# Nanobody substitutions against a bacterial HNH endonuclease family protein

The target was a bacterial HNH endonuclease family protein.

Target sequence: MILLHSYLYAGGDQNELFDNDIEIEHIFPKKWQDTNYDGWLYADAESYLERLGNKIPFEKKLNIQAGNGYFGVKKVKYSDSSVYEVKCLGNYYKNDWIKDDIEKREESMIDRLISFFKENL

Starting nanobody sequence: QVQLQESGGGLVQAGGSLRLSCAASGRTSSIATMGWFRQAPGKEREFVAAINRSDGSAYDADSVKGRFAISRDNAKNTVYLQMNSLKPEDTAVYYCAADTNIYLLRSPEFFAYWGQGTQVTVSS

Here is the predicted structure of the unmutated complex.
């Protein structure tokens, strides 16, 4: 579902998802404790880490360079991505990626996927 | 296909107000963000304001903060730009823009749909 969403987000023309060494990036990072994400409860962090709204396909080379840290730092490498949604995310004007962002993205992803399946079933 | 049609431009004296409208038609269900850019003669197209259609959250450029307000009417697929305390520097062609993204983007390359523009002229 994550790859399909990114393909649809690009208007159905995203060969980079098939031609590159792609990983699933956690925007709010798996190693969130190492980055001192203030205000997060442990239970909330564990709950949101694996949500659909927190996961995006991203080139392995760039993911290594972006690191596993704070969103405001990682987004610099997101801007270099050929995956259209990742490039857009890299231009998100906020430097924080919080629960509300994850929820909003997840809602948008679900809406796009539902619309696709309705049109093609 | 999404079509965007601007209206409400014109000539106004400095300190005056105008309200721009942008109506979207066609396949509008995928549009998450609608907003406004402007282009003065000899300058690059610059971001003015945008609004998320789902939750009504709005964001604007520092140059217009406190003077311009963006709003929406989802029943009409329309967004409005209320322009107050207008300055000669606000003179430009104002373009409505729309896209499927939710990332509060401010650069023209991230907006898929554009109107033809409406002229706003602010005289001193």
């Amino acid at each position: 579902m994550i790859l399909l969403h990114s393909y649809l987000y690009a208007g159905g023309d995203q060969n980079e998802l098939f031609d590159n060494d792609i990983e699933i990036e956690h925007i709010f990072p798996k190693k969130w404790q190492d980055t001192n994400y203030d205000g997060w409860l442990y239970a909330d962090a564990e709950s949101y880490l694996e949500r659909l709204g927190n996961k995006i396909p991203f080139e392995k080379k760039l993911n290594i360079q972006a690191g596993n840290g704070y969103f405001g730092v990682k987004k610099v490498k997101y801007s270099d991505s050929s995956v259209y949604e990742v490039k857009c995310l890299g231009n998100y004007y906020k430097n924080d990626w919080i629960k509300d962002d994850i929820e909003k993205r997840e809602e948008s992803m679900i809406d796009r996927l539902i619309s696709f399946f309705k049109e093609n079933l | 296909q999404v079509q965007l049609q601007e209206s409400g431009g014109g000539l106004v004296q400095a300190g005056g107000s105008l309200r721009l409208s942008c109506a979207a038609s066609g396949r509008t269900s995928s549009i998450a963000t609608m907003g406004w850019f402007r282009q003065a003669p000899g300058k690059e197209r610059e971001f003015v304001a945008a609004i998320n259609r789902s939750d009504g959250s709005a964001y604007d450029a520092d140059s217009v903060k406190g003077r311009f307000a963006i709003s929406r009417d989802n029943a009409k697929n329309t967004v409005y730009l209320q322009m107050n305390s207008l300055k000669p520097e606000d003179t430009a062609v104002y373009y409505c823009a729309a896209d499927t993204n939710i990332y509060l983007l401010r650069s023209p390359e991230f907006f898929a749909y554009w109107g033809q523009g409406t002229q706003v002229t602010v005289s001193s």

All structures here were computed models of target and binder, and all outcomes were predictions drawn from them rather than measurements.

## Trial 1: L105T

L105T, in the binder's CDR3, was predicted to strengthen binding. Leu105 had rested against target Cys88 and Asn91, whereas Thr105 formed a hydrogen bond to the Asn91 backbone. Threonine is smaller and carries a hydroxyl, which probably suited this exposed stretch of main chain. Elsewhere, binder Tyr59 settled against target Tyr93, and binder Asp55 drew up to target Lys104, though also near the like charge of target Asp100. This variant became the parent, the design on which further substitutions were made.

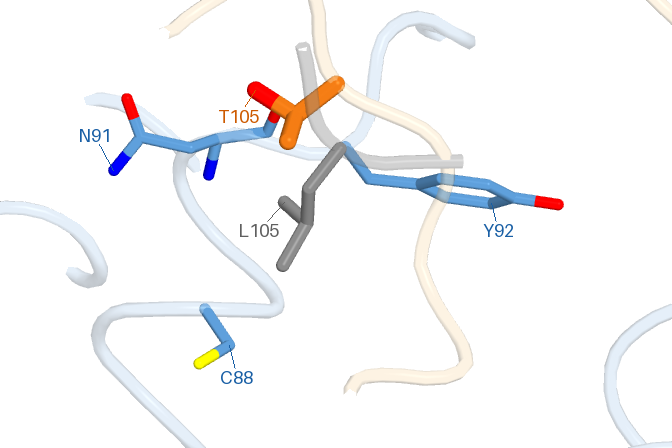
L105T beside target Cys88, Asn91 and Tyr92, with the old side chain in gray, the new one in orange and target residues in blue. Here and below, any dashes link polar atoms that lie close in one sampled model; only those that persist from model to model count as bonds in the text.

## Trial 2: Y59R

With Y59R in CDR2, computed binding went down. The ring of binder Tyr59 had lain against target Tyr93, while arginine instead hydrogen-bonded to the backbone of target Asn91. The binder shifted, losing the hydrogen bonds from its Leu104 to target Tyr93 and from its Thr105 to target Asn91. The new polar contact apparently did not repay these losses, and the parent was kept.

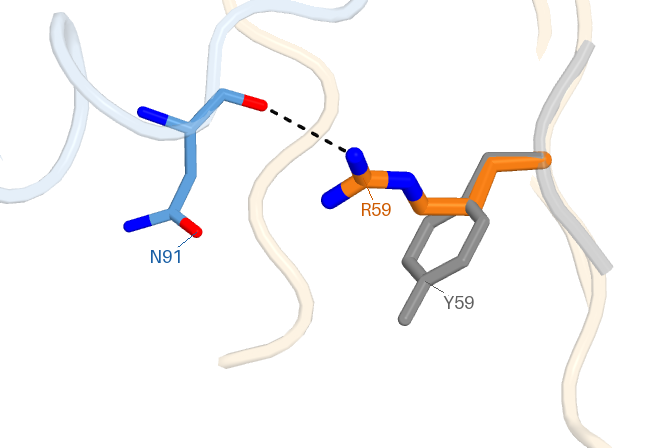
Y59R near target Asn91, with the old binder superimposed on the new pose.

## Trial 3: D55V, Y59G and L104Y

The combination of D55V and Y59G in CDR2 with L104Y in CDR3 scored far below the parent. Binder Asp55 had formed a salt bridge with target Lys104, and binder Tyr59 and Leu104 had both touched target Tyr93. The variant could not be placed reliably, so its contacts were unknown. Losing a charge, losing a ring or enlarging residue 104 could each have contributed. None was retained.

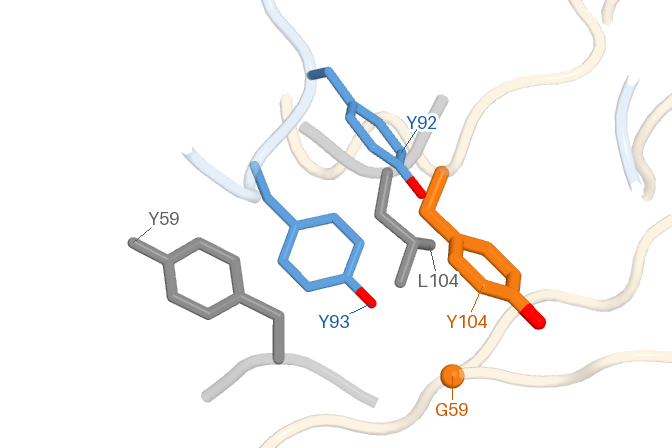
L104Y and Y59G with target Tyr92 and Tyr93.

## Trial 4: I102L, T105N and F110T

Together, I102L, T105N and F110T in CDR3 were expected to reduce affinity greatly. In the parent, Ile102 lay against target Arg105 and Ser108, Thr105 bonded to target Asn91, and Phe110 covered target Lys87, Cys88 and Asn91. No dependable complex emerged for the variant. Threonine offers much less nonpolar surface than phenylalanine, but that effect could not be separated from the others. The parent stood.

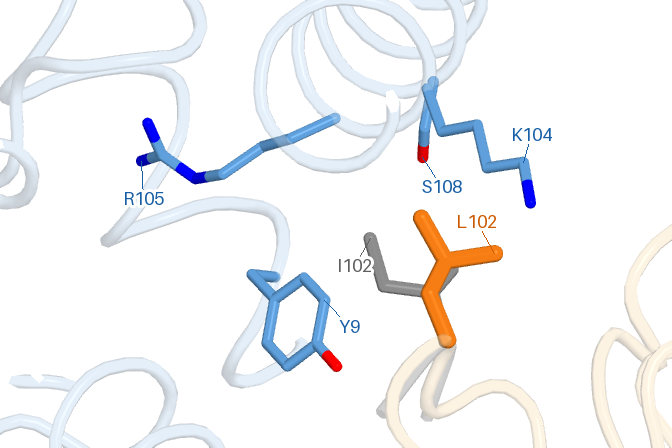
I102L among target Tyr9, Lys104, Arg105 and Ser108, with the variant overlaid on the parent's pose.

## Trial 5: L104Y

L104Y alone was predicted to weaken binding. Binder Leu104 had both touched target Tyr93 and shared a main-chain hydrogen bond with it, and tyrosine kept only the packing. The binder moved, gaining hydrogen bonds from its Ser29 and Ser54 to target Glu119 and Asp111, respectively, but losing the one from its Thr105 to target Asn91. The larger ring may have pushed CDR3 out of register with this target loop. Leucine stayed.

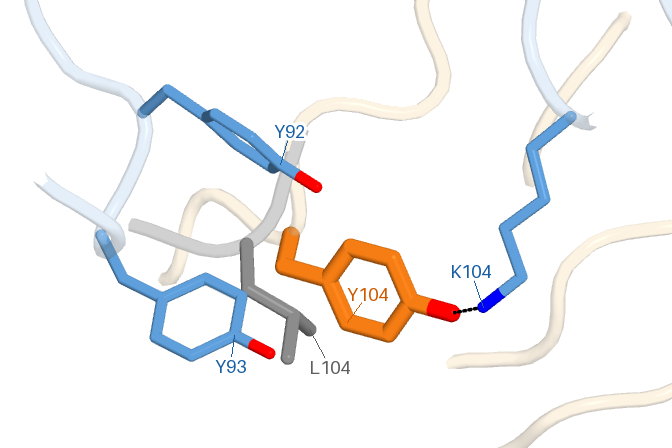
L104Y next to target Tyr92, Tyr93 and Lys104.

## Trial 6: T105A

The T105A variant was predicted to bind far worse and was set aside. Alanine lacks the hydroxyl available to binder Thr105 for bonding to the backbone of target Asn91, and the binder's position became uncertain. The original leucine had also lacked a hydroxyl but had supplied nonpolar contact, so alanine probably suffered from offering neither.

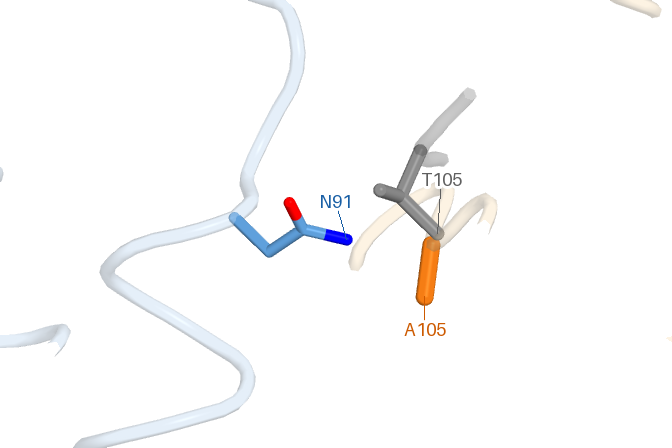
T105A beside target Asn91.

## Trial 7: Y59F, I102P and F110N

Y59F, I102P and F110N sent computed binding sharply down, and the parent remained. There was no trustworthy arrangement to inspect. Proline has no amide hydrogen and could have disturbed the backbone hydrogen bond between binder residue 102 and target Tyr9. Asparagine removed the ring that had covered target Cys88, whereas Y59F removed only a hydroxyl. The individual costs were unresolved.

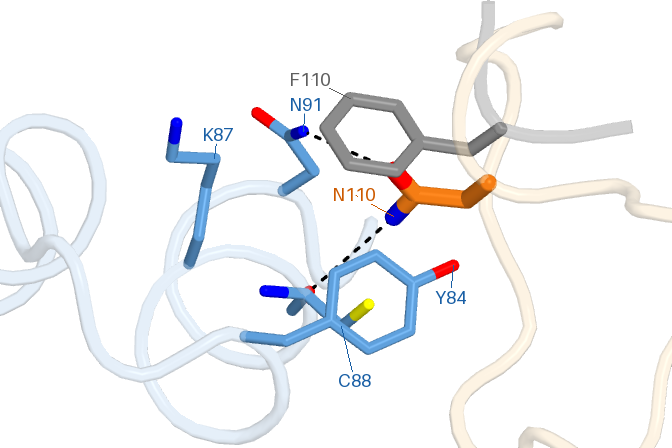
F110N with target Tyr84, Lys87, Cys88 and Asn91.

## Trial 8: I102L, Y103N and L104V

Substituting three consecutive CDR3 residues, with I102L, Y103N and L104V, was predicted to weaken binding severely. Binder Tyr103 had nestled among target Glu85, Cys88, Leu89, Tyr92 and Trp97, hydrogen-bonding to target Glu85 and Arg105. Asparagine seemed too small and polar to fill that pocket, but both neighbours had changed too, and the variant found no convincing placement. It was dropped.

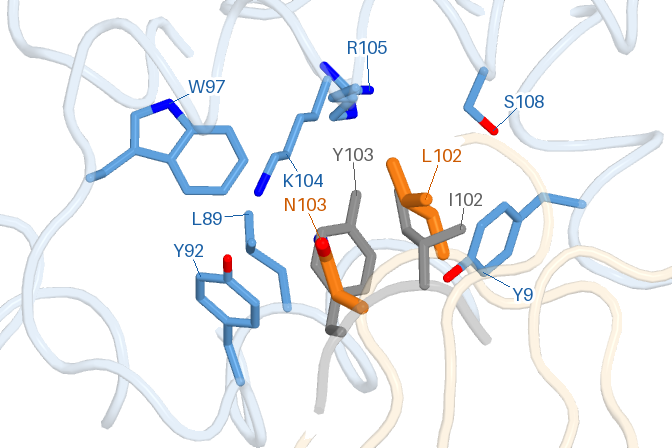
Y103N and I102L amid target Tyr9, Leu89, Tyr92, Trp97 and Arg105.

## Trial 9: D55T, S57Q and N101G

D55T and S57Q in CDR2, together with N101G in CDR3, were expected to enhance affinity. Binder Thr55 gave up the salt bridge to target Lys104 but lay against that residue and Glu107, and it put no negative charge near target Asp100. Binder Ser57 had lacked a steady partner, while the longer glutamine hydrogen-bonded to target Tyr92 and Tyr93 and touched Lys104.

Binder Asn101 had bonded to target Tyr9 and contacted Cys88, whereas glycine only grazed target Tyr9 and Arg112. Binder Asn52 and Ser54 also gained hydrogen bonds, to target Ser108 and Asp111 respectively. The broader polar network around CDR2 plausibly explained the gain, although no single substitution could be credited. All three passed into the new parent.

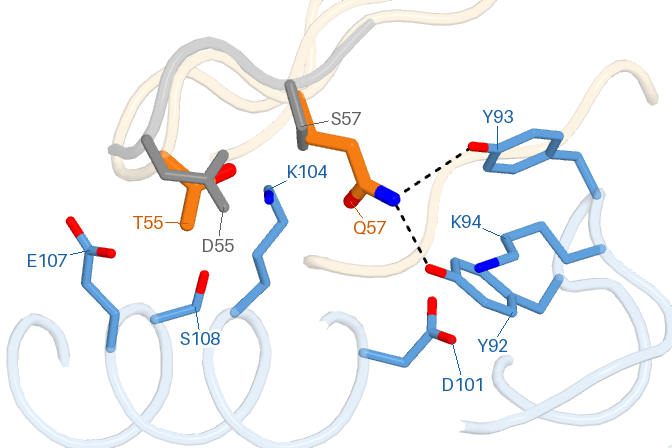
D55T and S57Q near target Tyr92, Tyr93, Lys104 and Glu107, with the old binder superimposed on the new pose.

## Trial 10: T100P

T100P in CDR3 scored far below the parent and was not adopted. Binder Thr100 had made a backbone hydrogen bond to target Arg112, and the proline variant gave no reliable complex for comparison. Proline restricts backbone geometry, which may have mattered in this particular sequence, but the contacts did not establish a cause.

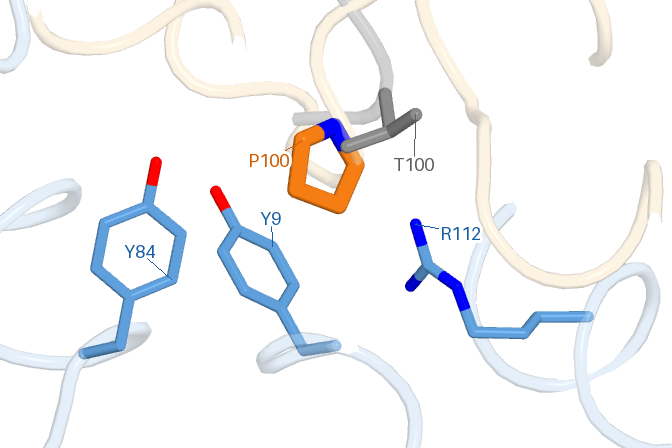
T100P with target Tyr9, Tyr84 and Arg112.

## Trial 11: Q57F, I102L and F110Q

A variant carrying Q57F, I102L and F110Q was predicted to bind much worse. Phenylalanine could not reproduce the side-chain hydrogen bonding of binder Gln57, which had engaged target Tyr92 and Tyr93. Glutamine at binder position 110 replaced an aromatic contact with target Cys88 and Asn91. With the binding geometry undetermined, the loss could not be apportioned among the three, and the parent was unchanged.

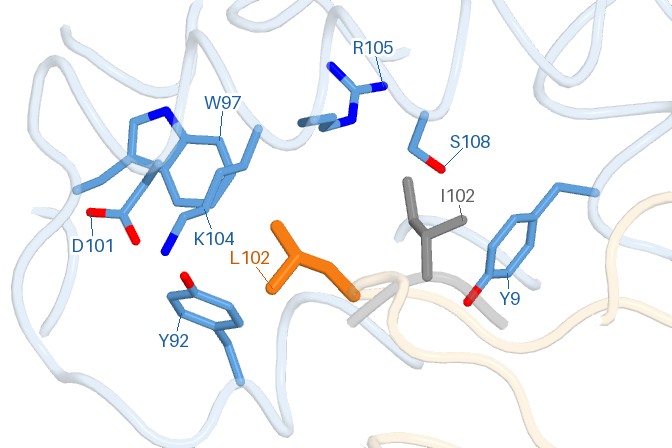
I102L among target Tyr9, Tyr92, Trp97, Arg105 and Ser108.

## Trial 12: Y103F

After Y103F, computed binding fell steeply. The binder's ring still occupied the pocket of target Glu85, Cys88, Leu89, Tyr92 and Arg105, and it now touched target Ile56 and Trp97 instead of Tyr9. Without the hydroxyl, however, the hydrogen bonds to Glu85 and Arg105 were gone. Covering charged groups without giving them a partner is costly, which probably outweighed gains such as a hydrogen bond from binder Asp99 to target Tyr84. Tyrosine was retained.

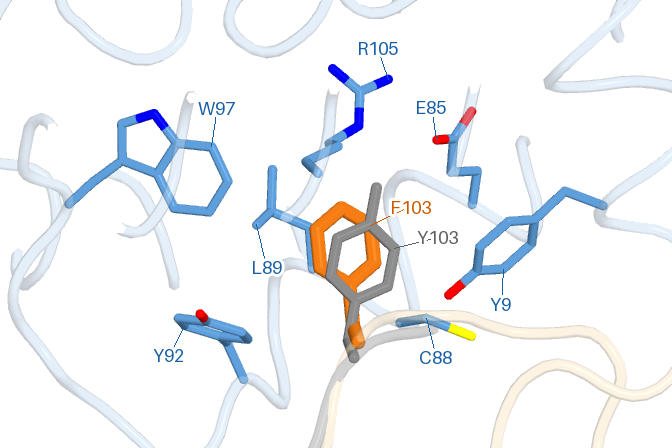
Y103F surrounded by target Glu85, Cys88, Leu89, Tyr92, Trp97 and Arg105.

## Trial 13: N52T

N52T in CDR2 was expected to reduce affinity substantially. Binder Asn52 had hydrogen-bonded to target Ser108, while the shorter, branched threonine made no lasting contact. Binder Gln57 also lost its bonds to target Tyr92 and Tyr93, and binder Tyr59 came away from Tyr93. New CDR3 contacts did not compensate, suggesting that Asn52 helped position its whole loop. The parent was kept.

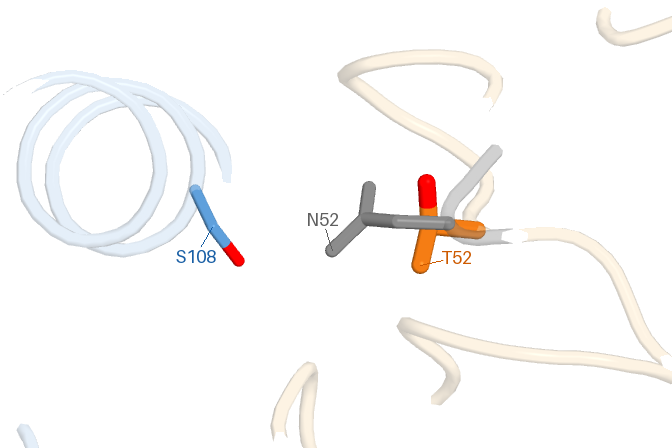
N52T opposite target Ser108.

## Trial 14: I102L

On its own, I102L scored far below the parent and was discarded. Like isoleucine, binder Leu102 made a backbone hydrogen bond to target Tyr9 and sat against Tyr9 and Ser108, so the contacts did not explain the result. Isoleucine branches closer to the backbone, which might have favored the local fit or loop shape. I102L may therefore also have contributed to the losses in trials 4, 8 and 11.

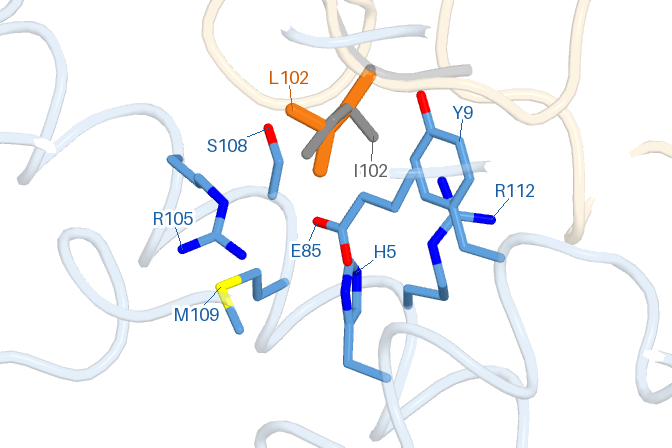
I102L with target Tyr9, Arg105, Ser108, Met109 and Arg112.

## Trial 15: N52D, Y59W and Y103H

N52D, Y59W and Y103H were jointly predicted to weaken binding greatly, and none was carried forward. The modelled complex was too uncertain to read. Aspartate added a charge where binder Asn52 had bonded to target Ser108, tryptophan enlarged the ring beside target Tyr93, and histidine shortened the reach toward target Glu85 and Arg105. Any of these could have been responsible.

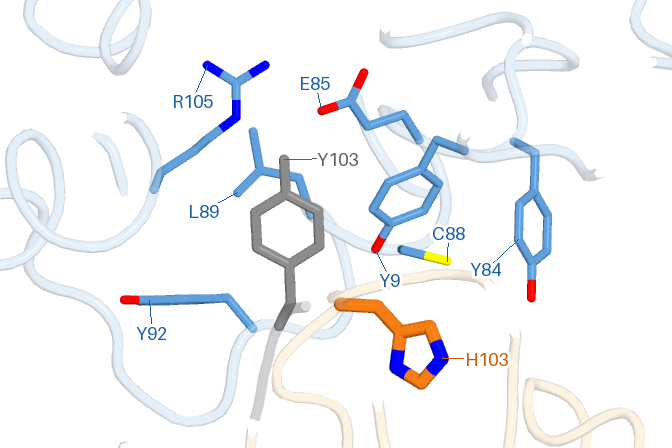
Y103H among target Tyr9, Glu85, Cys88, Leu89, Tyr92 and Arg105.

## Trial 16: S30R, Y59F and T100P

With S30R in CDR1, Y59F in CDR2 and T100P in CDR3, computed binding went up. Binder Ser30 had only brushed target Arg112, whereas the long, positive Arg30 formed a salt bridge with target Glu119. Binder Phe59 preserved the contact with target Tyr93, and binder Pro100 kept the backbone hydrogen bond to target Arg112. Binder Ser54 gained packing against target Asp111, while binder Ile102 lost its packing against target Tyr9.

The salt bridge was a plausible source of the gain but was never tested alone. T100P had been very unfavorable by itself in trial 10, so its effect apparently depended on the accompanying substitutions. This variant became the parent.

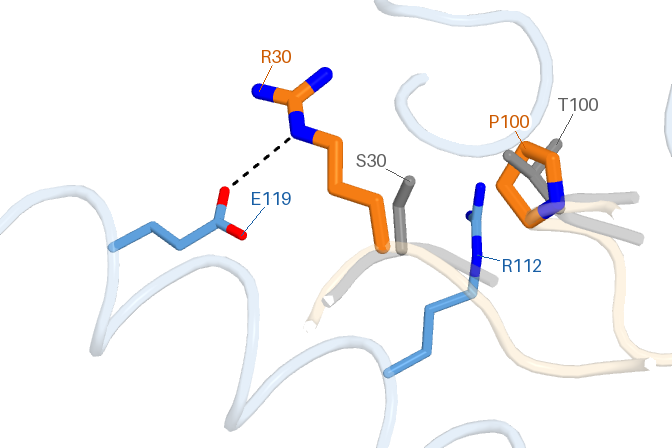
S30R and T100P with target Arg112 and Glu119.

## Trial 17: S29G, S54W and L104A

The variant with S29G, S54W and L104A was predicted to bind far worse, leaving the parent in place. Binder Ser29 and Ser54 had hydrogen-bonded to target Glu119 and Asp111, and binder Leu104 had leaned on target Tyr93. The substitutions removed both hydroxyls, added bulk beside a target helix and trimmed a nonpolar contact. No credible placement was obtained to show which mattered most.

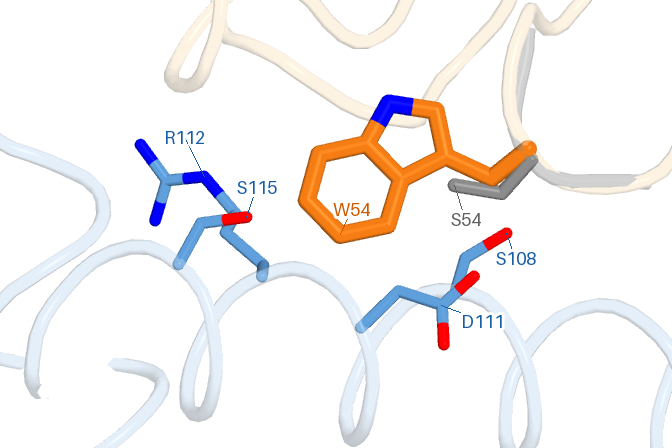
S54W near target Ser108, Asp111, Arg112 and Ser115, with the variant overlaid on the parent's pose.

## The final design and what the target favored

The best design came from trial 16 and was predicted to bind far better than the starting nanobody. It carried S30R, D55T, S57Q, Y59F, T100P, N101G and L105T.

Final sequence: QVQLQESGGGLVQAGGSLRLSCAASGRTSRIATMGWFRQAPGKEREFVAAINRSTGQAFDADSVKGRFAISRDNAKNTVYLQMNSLKPEDTAVYYCAADPGIYLTRSPEFFAYWGQGTQVTVSS

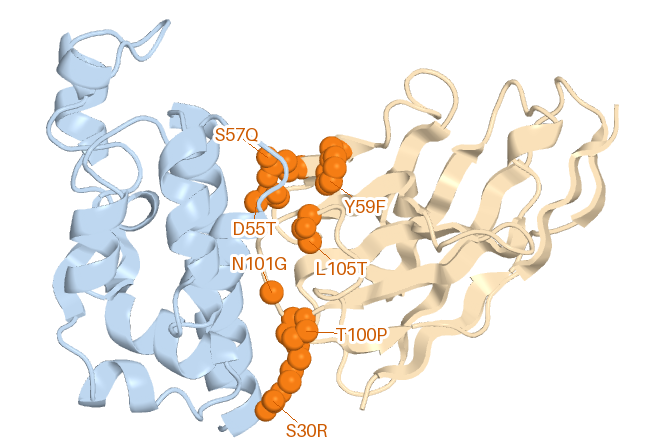
The final complex, with the target in pale blue, the binder in pale orange and side chains that differ from the start as orange spheres.

The predictions favored an interface centred on CDR3. Binder position 103 called for tyrosine, with its ring against target Cys88, Leu89 and Tyr92 and its hydroxyl available to target Glu85 and Arg105. Single substitutions also supported isoleucine at binder position 102, leucine at 104 against target Tyr93, and threonine at 105 to bond with the backbone of target Asn91. Binder Phe110 covered target Cys88 and Asn91, although it was only ever replaced in combinations.

In CDR2, the predictions preferred Asn52 facing target Ser108 and a tyrosine or phenylalanine ring at 59 beside target Tyr93. Evidence from combinations also favored small, neutral polar residues at binder positions 54 and 55, glutamine at 57 reaching target Tyr92 and Tyr93, and a CDR1 presenting Arg27, Ser29 and Arg30 to target Glu119.

The models disfavored alanine at binder position 105, a bulky ring at 104, arginine at 59, and proline at 100 when introduced alone. They also strongly penalized Y103F, I102L and N52T, so even conservative substitutions at those positions were best avoided.